# Minibinder mutations against a molybdopterin synthase sulfur carrier subunit

The target is the molybdopterin synthase sulfur carrier subunit from Exophiala.

Target sequence: MASSSDVANATTAASAAAGGTCTLLLFAAASAYTDAESLTLAAPTTLGAIFRTLDARFPGFLPKILASAAVTLNLEYVDVVFPEMGEAEGESENEERWERWQRDLEGWSVAVQVGDEVGIIPPVSSG

Starting binder: DDEEELKELLEELMKIVDDAEDADDEDIEKLFNEAFKILIKIYKAASKLGDNDLIDIVDTLLWIFVKAKDSSGDFRKFLRQFKYEFKKELKQ

Folding the sequences together gives this model.
């Protein structure tokens, strides 16, 4: 009897093995929040998946950093819309909301390929 | 070495900004985008050296680039302001 866990593991491994990586460049407050100037993320993926990964890995990243940031893909601006920030503090684990954002928000479905660079450029505060 | 790389990138950036003063409107956006790419490389080099003052300068300049590209399309005016600010901050 073929196990469903083998199929699930193969699907998960295939996603990781089928892709390579992309580079995430973090500037200003984004670099300070993550204590990194760059990160390596799985690719192919989407900008929305990257935003979700960043918020999960660095709690609060979406409302505190991304909401006011410019996003670039291979040094070209991408029009990206971020959700209202009052929601993120009280409802960060809402899976349905993340799926809705992934589907509906401008820029979130933009593909990020192996070898791409994504830039996160938040505003410089009070400087 | 990392210091020599940084020096070369700064020189390349200044050359691009100088070239932009006389560039046609068709070329000015290309030069703007090239300057943006070099500024990111400068950020990476400054980070390797731990030059936090330069990192802060680059962060500010990057945000100014973002605002200029997003809002006005007057890349020539922006690159002139950028040149002034960049030269001012690099004078030790």
């Amino acid at each position: 009897m073929a196990s469903s866990s083998d199929v699930a593991n193969a699907t998960t491994a295939a996603s990781a093995a089928a892709g390579g990586t992309c580079t995430l460049l973090l500037f200003a407050a984004a670099s300070a929040y993550t204590d990194a100037e760059s990160l390596t993320l799985a690719a192919p993926t989407t900008l929305g998946a990257i935003f979700r990964t960043l918020d999960a890995r660095f709690p609060g990243f979406l409302p505190k950093i991304l909401a006011s940031a410019a996003v670039t893909l291979n040094l070209e601006y991408v029009d990206v819309v971020f959700p209202e920030m009052g929601e993120a503090e009280g409802e960060s684990e809402n899976e349905e909301r993340w799926e809705r954002w992934q589907r509906d928000l401008e820029g979130w479905s933009v593909a990020v390929q192996v070898g791409d660079e994504v830039g996160i450029i938040p505003p410089v505060s009070s400087g | 070495d990392d210091e020599e790389e940084l020096k070369e990138l700064l020189e390349e950036l200044m050359k691009i900004v100088d070239d932009a003063e006389d560039a046609d409107d068709e070329d000015i956006e290309k030069l703007f985008n090239e300057a943006f790419k070099i500024l990111i490389k400068i950020y990476k080099a400054a980070s390797k050296l731990g030059d936090n003052d330069l990192i802060d300068i680059v962060d500010t300049l990057l945000w100014i680039f973002v605002k200029a590209k997003d809002s006005s399309g007057d890349f020539r005016k922006f690159l002139r302001q950028f040149k002034y600010e960049f030269k001012k901050e690099l004078k030790q």

All structures and binding outcomes here are computed, not measured.

## Round 1: L62N

Binder Leu62, on helix 3, rests against target Phe27. With asparagine there, predicted binding deteriorates relative to the starting design, which remains the incumbent. The mutant cannot be placed reliably, perhaps because a polar amide is a poor partner for the aromatic ring.

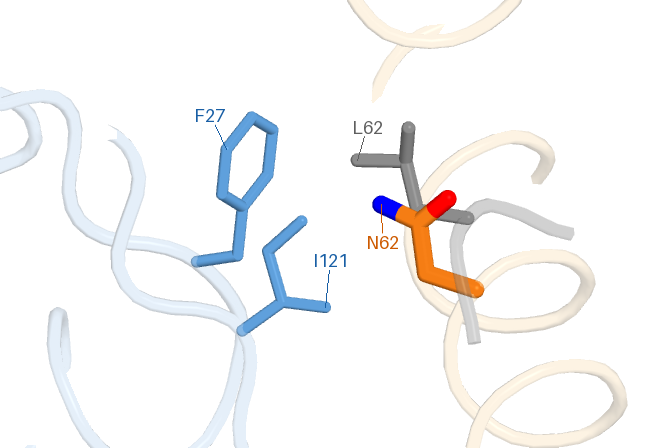
L62N beside target Phe27 and Ile121, with the old side chain gray, the new one orange and target residues blue. These views use one predicted model apiece and draw its polar contacts as dashes; the description keeps to bonds found in a majority of the models.

## Round 2: K37R/F65I/E85K

Binder Lys37 (helix 2) touches target Leu75, binder Phe65 (helix 3) makes a backbone hydrogen bond to target Tyr77, and binder Glu85 (helix 4) has no lasting contact. Per the model, the combination probably boosts affinity, and it becomes the incumbent. Arg37 stays against target Leu75, while Ile65 only grazes target Tyr77. These contacts do not explain the gain.

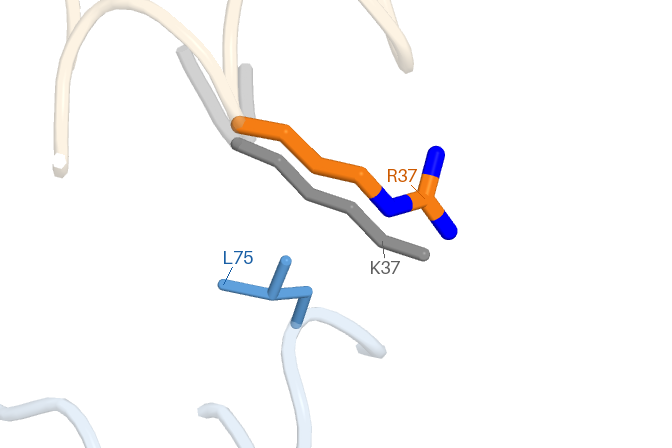
K37R beside target Leu75.

## Round 3: F36H

Binder Phe36, on helix 2, lies against target Leu75 and Ile121. With histidine, modelled binding rises, and the mutation is kept. His36 instead meets target Tyr77 and hydrogen-bonds to it, suggesting that engaging this tyrosine is useful.

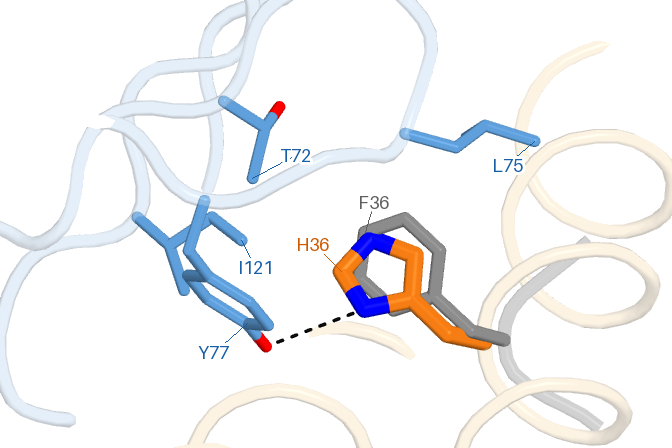
F36H among target Thr72, Leu75, Tyr77 and Ile121.

## Round 4: K44A

Binder Lys44, on helix 2, touches target Leu25 and forms a salt bridge with target Glu117. If it becomes alanine, binding is expected to be severely compromised. No dependable complex emerges, plausibly because alanine has neither the reach nor the charge for those contacts.

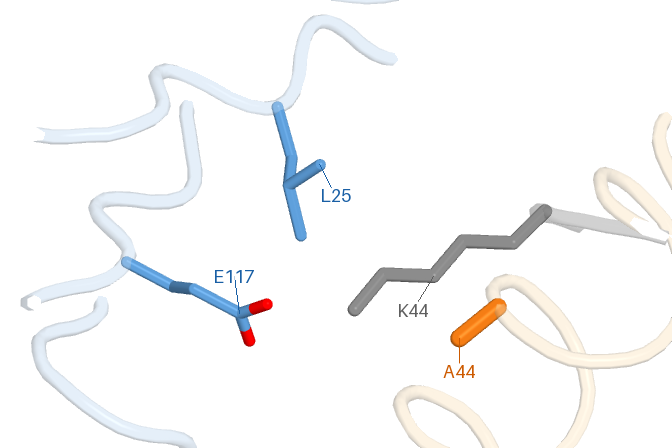
K44A beside target Leu25 and Glu117.

## Round 5: E11D/K44Q/T60M/V66K

Binder Val66, on helix 3, nestles among target Ala70, Tyr77 and Ile121. The binder's Lys44 pairs with target Glu117, its Thr60 grazes target Val124, and its Glu11 has no stable partner. Relative to the incumbent, predicted binding deteriorates sharply, leaving the pose uncertain. Burying a charge at 66 and losing the salt bridge are both plausible causes.

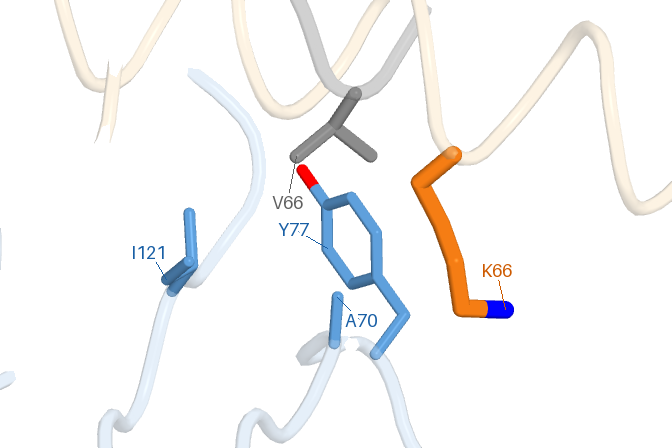
V66K among target Ala70, Tyr77 and Ile121.

## Round 6: S47V

Binder Ser47, on helix 2, only just reaches target Glu37. Per the model, valine probably boosts affinity, and it is carried forward. Val47 makes fuller contact with that glutamate, possibly against the nonpolar part of its side chain.

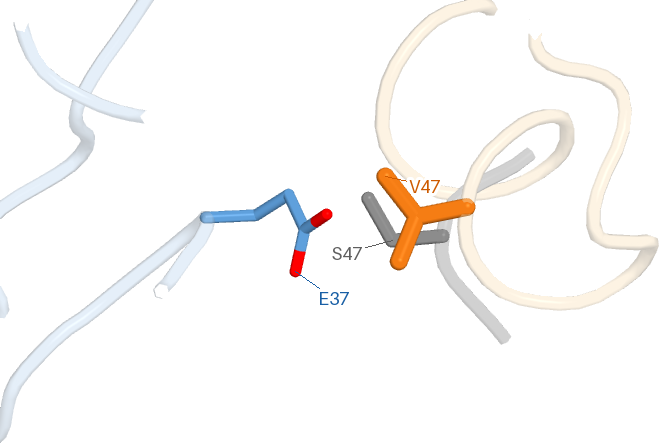
S47V beside target Glu37.

## Round 7: V66G

Binder Val66 occupies the space between target Ala70, Tyr77 and Ile121. With glycine, modelled binding drops steeply. No reliable pose remains, and this lone change suggests that the hydrophobic patch needs a side chain to cover it.

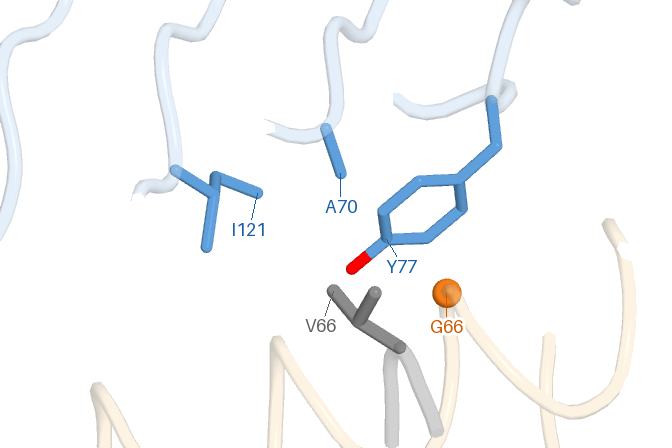
V66G among target Ala70, Tyr77 and Ile121.

## Round 8: K44Q/D51N/V66E/K85E

Binder Lys44 pairs with target Glu117, and binder Val66 covers the hydrophobic patch. The binder's loop residue Asp51 and its Lys85 make no lasting contact. If all four change, binding is expected to be badly compromised. The complex is unresolved, but a lost salt bridge and a carboxylate facing nonpolar surface could each contribute.

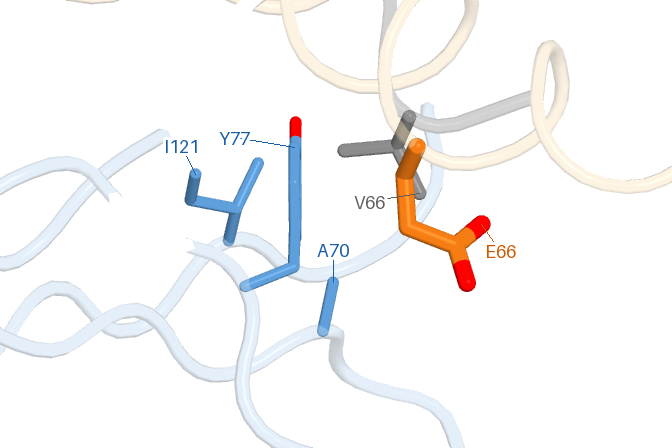
V66E among target Ala70, Tyr77 and Ile121.

## Round 9: N33R/H36L/V66G

The binder's Asn33 has no stable partner, its His36 hydrogen-bonds to target Tyr77, and its Val66 covers the patch. Against the incumbent, predicted binding deteriorates greatly.

Arg33 grazes target Glu76, Leu36 meets target Thr72, Leu75 and Tyr77, and Gly66 scarcely reaches that tyrosine. Binder Leu62 gains contacts with target Tyr77 and Ile121, while binder Lys44 loses target Leu25. Given round 7, glycine is the likeliest cause.

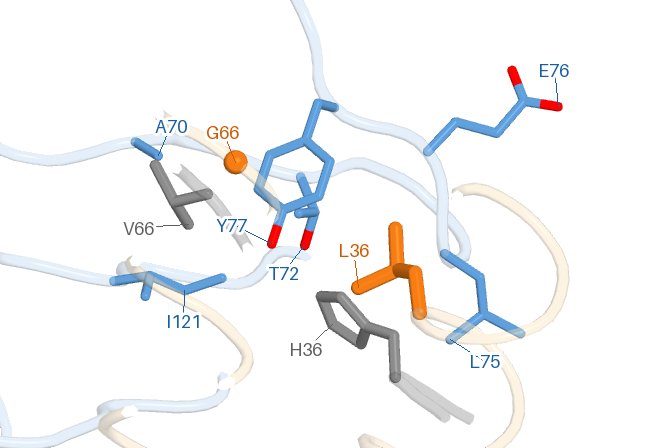
H36L/V66G with target Ala70, Thr72, Leu75, Glu76, Tyr77 and Ile121.

## Round 10: Y43W/K44L/L62I

Binder Tyr43, on helix 2, hydrogen-bonds to the backbone of target Leu26 and touches target Phe27 and Glu37. The binder's Lys44 contacts target Leu25 and Glu117, and its Leu62 meets target Phe27. Per the model, the set probably lowers affinity greatly, and no trustworthy pose results. Losing the hydroxyl, losing the charge or reshaping the contact with target Phe27 might each be responsible.

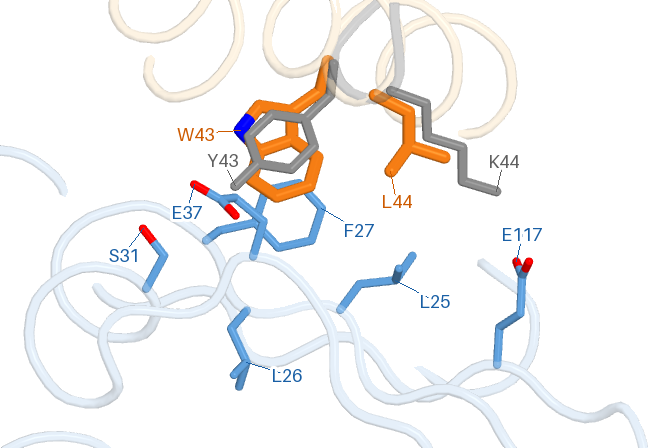
Y43W/K44L with target Leu25, Leu26, Phe27, Ser31, Glu37 and Glu117.

## Round 11: E29K/K44Q/D59A/V66M

Binder Asp59, on helix 3, touches target Phe27 and Ala28 and hydrogen-bonds to the latter's backbone. Binder Lys44 and Val66 hold their usual partners, while binder Glu29 has none. With these mutations, modelled binding drops heavily. The binder's placement is uncertain, and with three interface positions altered together, the cause cannot be isolated.

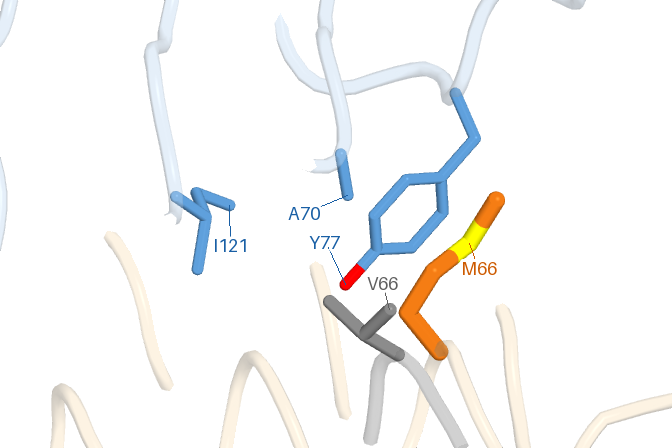
V66M among target Ala70, Tyr77 and Ile121.

## Round 12: N33R/H36L/I42T/T60Q

The binder's His36 hydrogen-bonds to target Tyr77, its Thr60 grazes target Val124, and its Asn33 and Ile42 lack stable contacts. If all four change, binding is expected to improve, so this becomes the incumbent.

Leu36 still touches target Tyr77, suggesting that the histidine's hydrogen bond is dispensable. The other new residues make no lasting contact, but binder Arg37 gains a salt bridge to target Glu76, and binder Lys44 settles against target Glu117. The benefit may be indirect, and no single mutation can claim it.

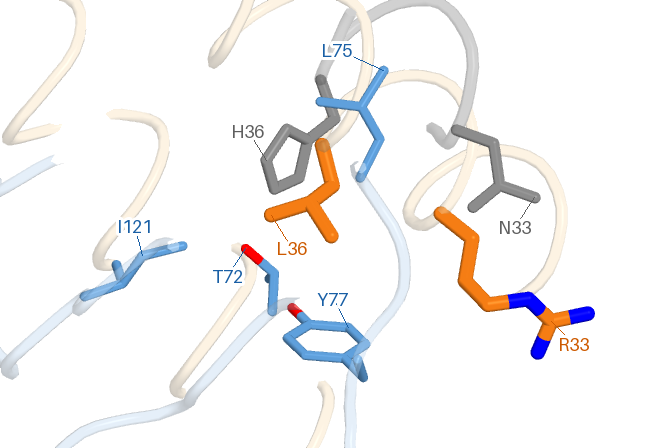
H36L/N33R with target Thr72, Leu75, Tyr77 and Ile121.

## Round 13: D59A/V66E/K69L

On binder helix 3, Asp59 bonds to the backbone of target Ala28, Val66 touches target Ala70 and Ile121, and Lys69 lies against target Tyr77. Relative to the incumbent, predicted binding deteriorates sharply.

Ala59 only brushes target Ala28 and Val124, Glu66 meets target Ala70 and Tyr77, and Leu69 retains the tyrosine. Binder Ile40 gains target Thr72, while binder Tyr43 loses target Glu37. The missing hydrogen bond and the charge at 66 are the likely liabilities.

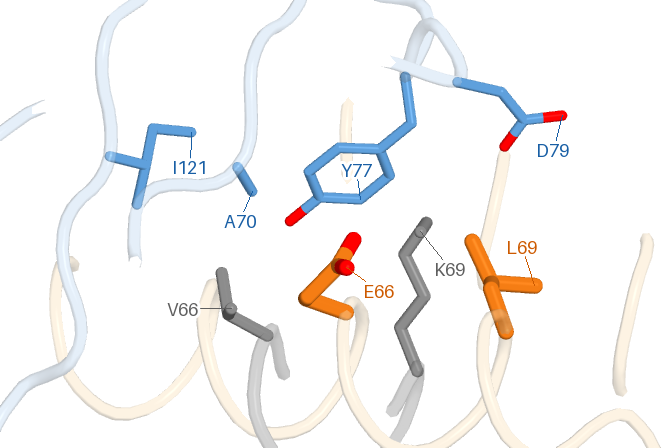
V66E/K69L with target Ala70, Tyr77, Asp79 and Ile121.

## Round 14: E29K

Binder Glu29, on helix 2, has no persistent target contact. Per the model, lysine probably lowers affinity greatly. Lys29 finds no partner either, yet binder Arg37 loses its salt bridge to target Glu76, and binder Lys44 its close packing against target Glu117. The charge reversal may shift the helix's seating, though direct contacts offer no explanation.

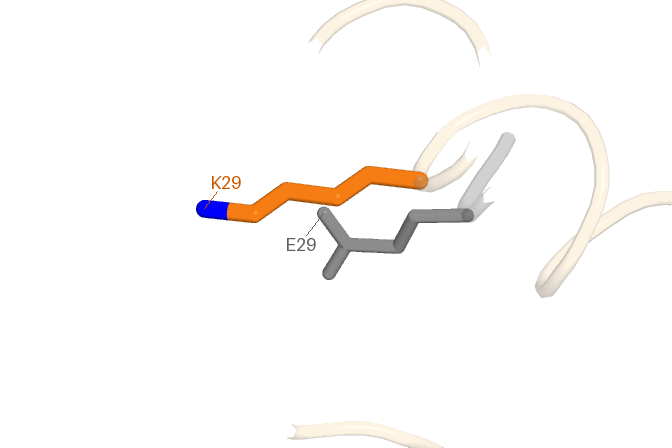
E29K, with the old binder laid onto the new pose and no target residue near enough to draw.

## Round 15: L36E/D59Y/W63Q

Binder Trp63, on helix 3, covers target Pro123 and Val124 and hydrogen-bonds to the latter's backbone. The binder's Leu36 touches target Tyr77, and its Asp59 bonds to target Ala28. With all three replaced, modelled binding drops steeply and the pose is undetermined. Lost hydrophobic surface and crowding at 59 are possible reasons.

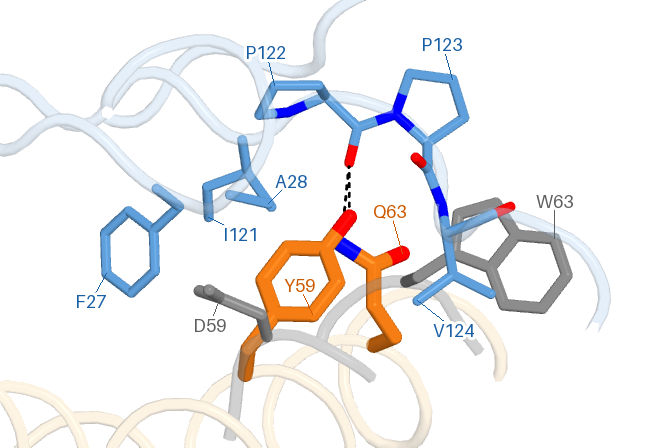
D59Y/W63Q with target Phe27, Ala28, Ile121, Pro122, Pro123 and Val124.

## Round 16: K69L

Binder Lys69 lies against target Tyr77. If it alone becomes leucine, binding is expected to improve, and the mutation is kept. Leu69 holds the same contact, binder Leu36 and Ile40 gain target Thr72, and binder Asp70 hydrogen-bonds to target Tyr77. A nonpolar side chain probably suits the ring better, a benefit apparently masked in round 13.

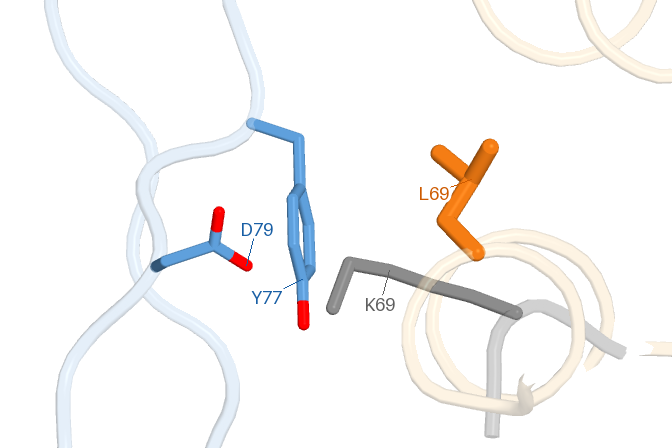
K69L beside target Tyr77 and Asp79.

## Round 17: L36V/R37Q/I40V/L69F

The binder's Leu36 touches target Thr72 and Tyr77, its Arg37 target Leu75 and Glu76, its Ile40 target Phe27, Thr72 and Leu75, and its Leu69 target Tyr77. Against the incumbent, predicted binding deteriorates greatly.

Val36 and Gln37 reach only target Leu75, Val40 only target Phe27, and Phe69 stays on target Tyr77. Binder Leu62 loses target Ile121, and binder Asp70 its hydrogen bond. Shorter side chains and the missing salt bridge plausibly loosen the interface.

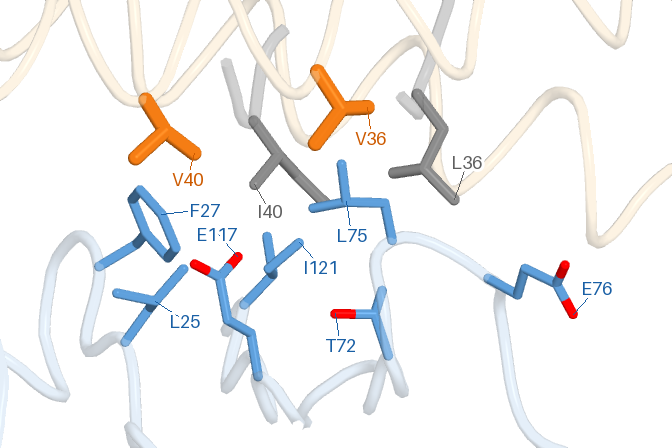
I40V/L36V with target residues including Phe27, Thr72, Leu75 and Ile121.

## Round 18: D27E

Binder Asp27, on helix 2, has no lasting target contact. Per the model, glutamate probably leaves affinity about the same, and the incumbent stays. Glu27 also lacks a partner and keeps the charge, which likely explains the indifference.

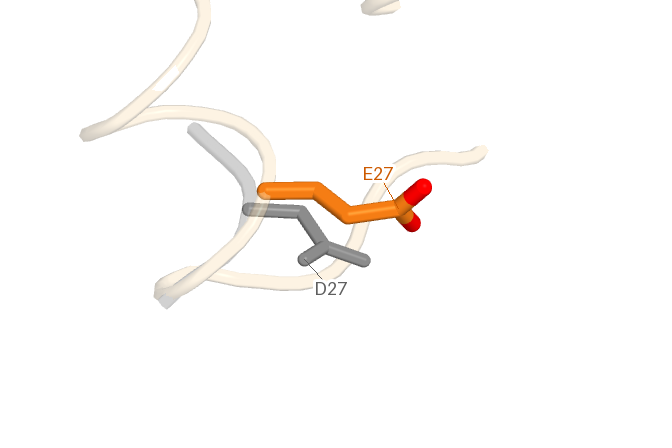
D27E, with no target residue near enough to draw.

## The resulting design

The best design is that of round 16, carrying N33R/F36L/K37R/I42T/S47V/T60Q/F65I/K69L/E85K. It is predicted to bind far better than the start, with a confidently modelled interface.

Final binder: DDEEELKELLEELMKIVDDAEDADDEDIEKLFREALRILIKTYKAAVKLGDNDLIDIVDQLLWIIVKALDSSGDFRKFLRQFKYKFKKELKQ

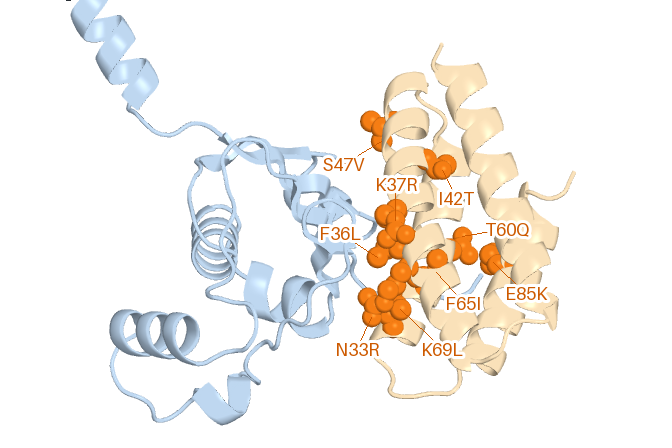
The final complex, with the target pale blue, the binder pale orange and side chains that differ from the start as orange spheres.

## What this target wants

The predictions favor hydrophobic cover from binder helices 2 and 3. Val66 fills the patch at target Ala70, Tyr77 and Ile121, with leucines at 36 and 69 against the same tyrosine. Binder Ile40 and Leu62 cover target Phe27, binder Trp63 spans target Pro122 to Val124, and binder Val47 meets target Glu37.

They also favor keeping the binder's polar anchors: Lys44 and Arg37 opposite target Glu117 and Glu76, Tyr43 and Asp59 bonding to the backbone of target Leu26 and Ala28, and Asp70 bonding to target Tyr77. Of these, only Lys44 is tested alone.

They disfavor glycine at 66, asparagine at 62, alanine at 44 and, despite its lack of contact, lysine at 29. Charge at 66 and shorter side chains at 36 and 40 also look unfavorable, though that evidence comes only from combined mutations.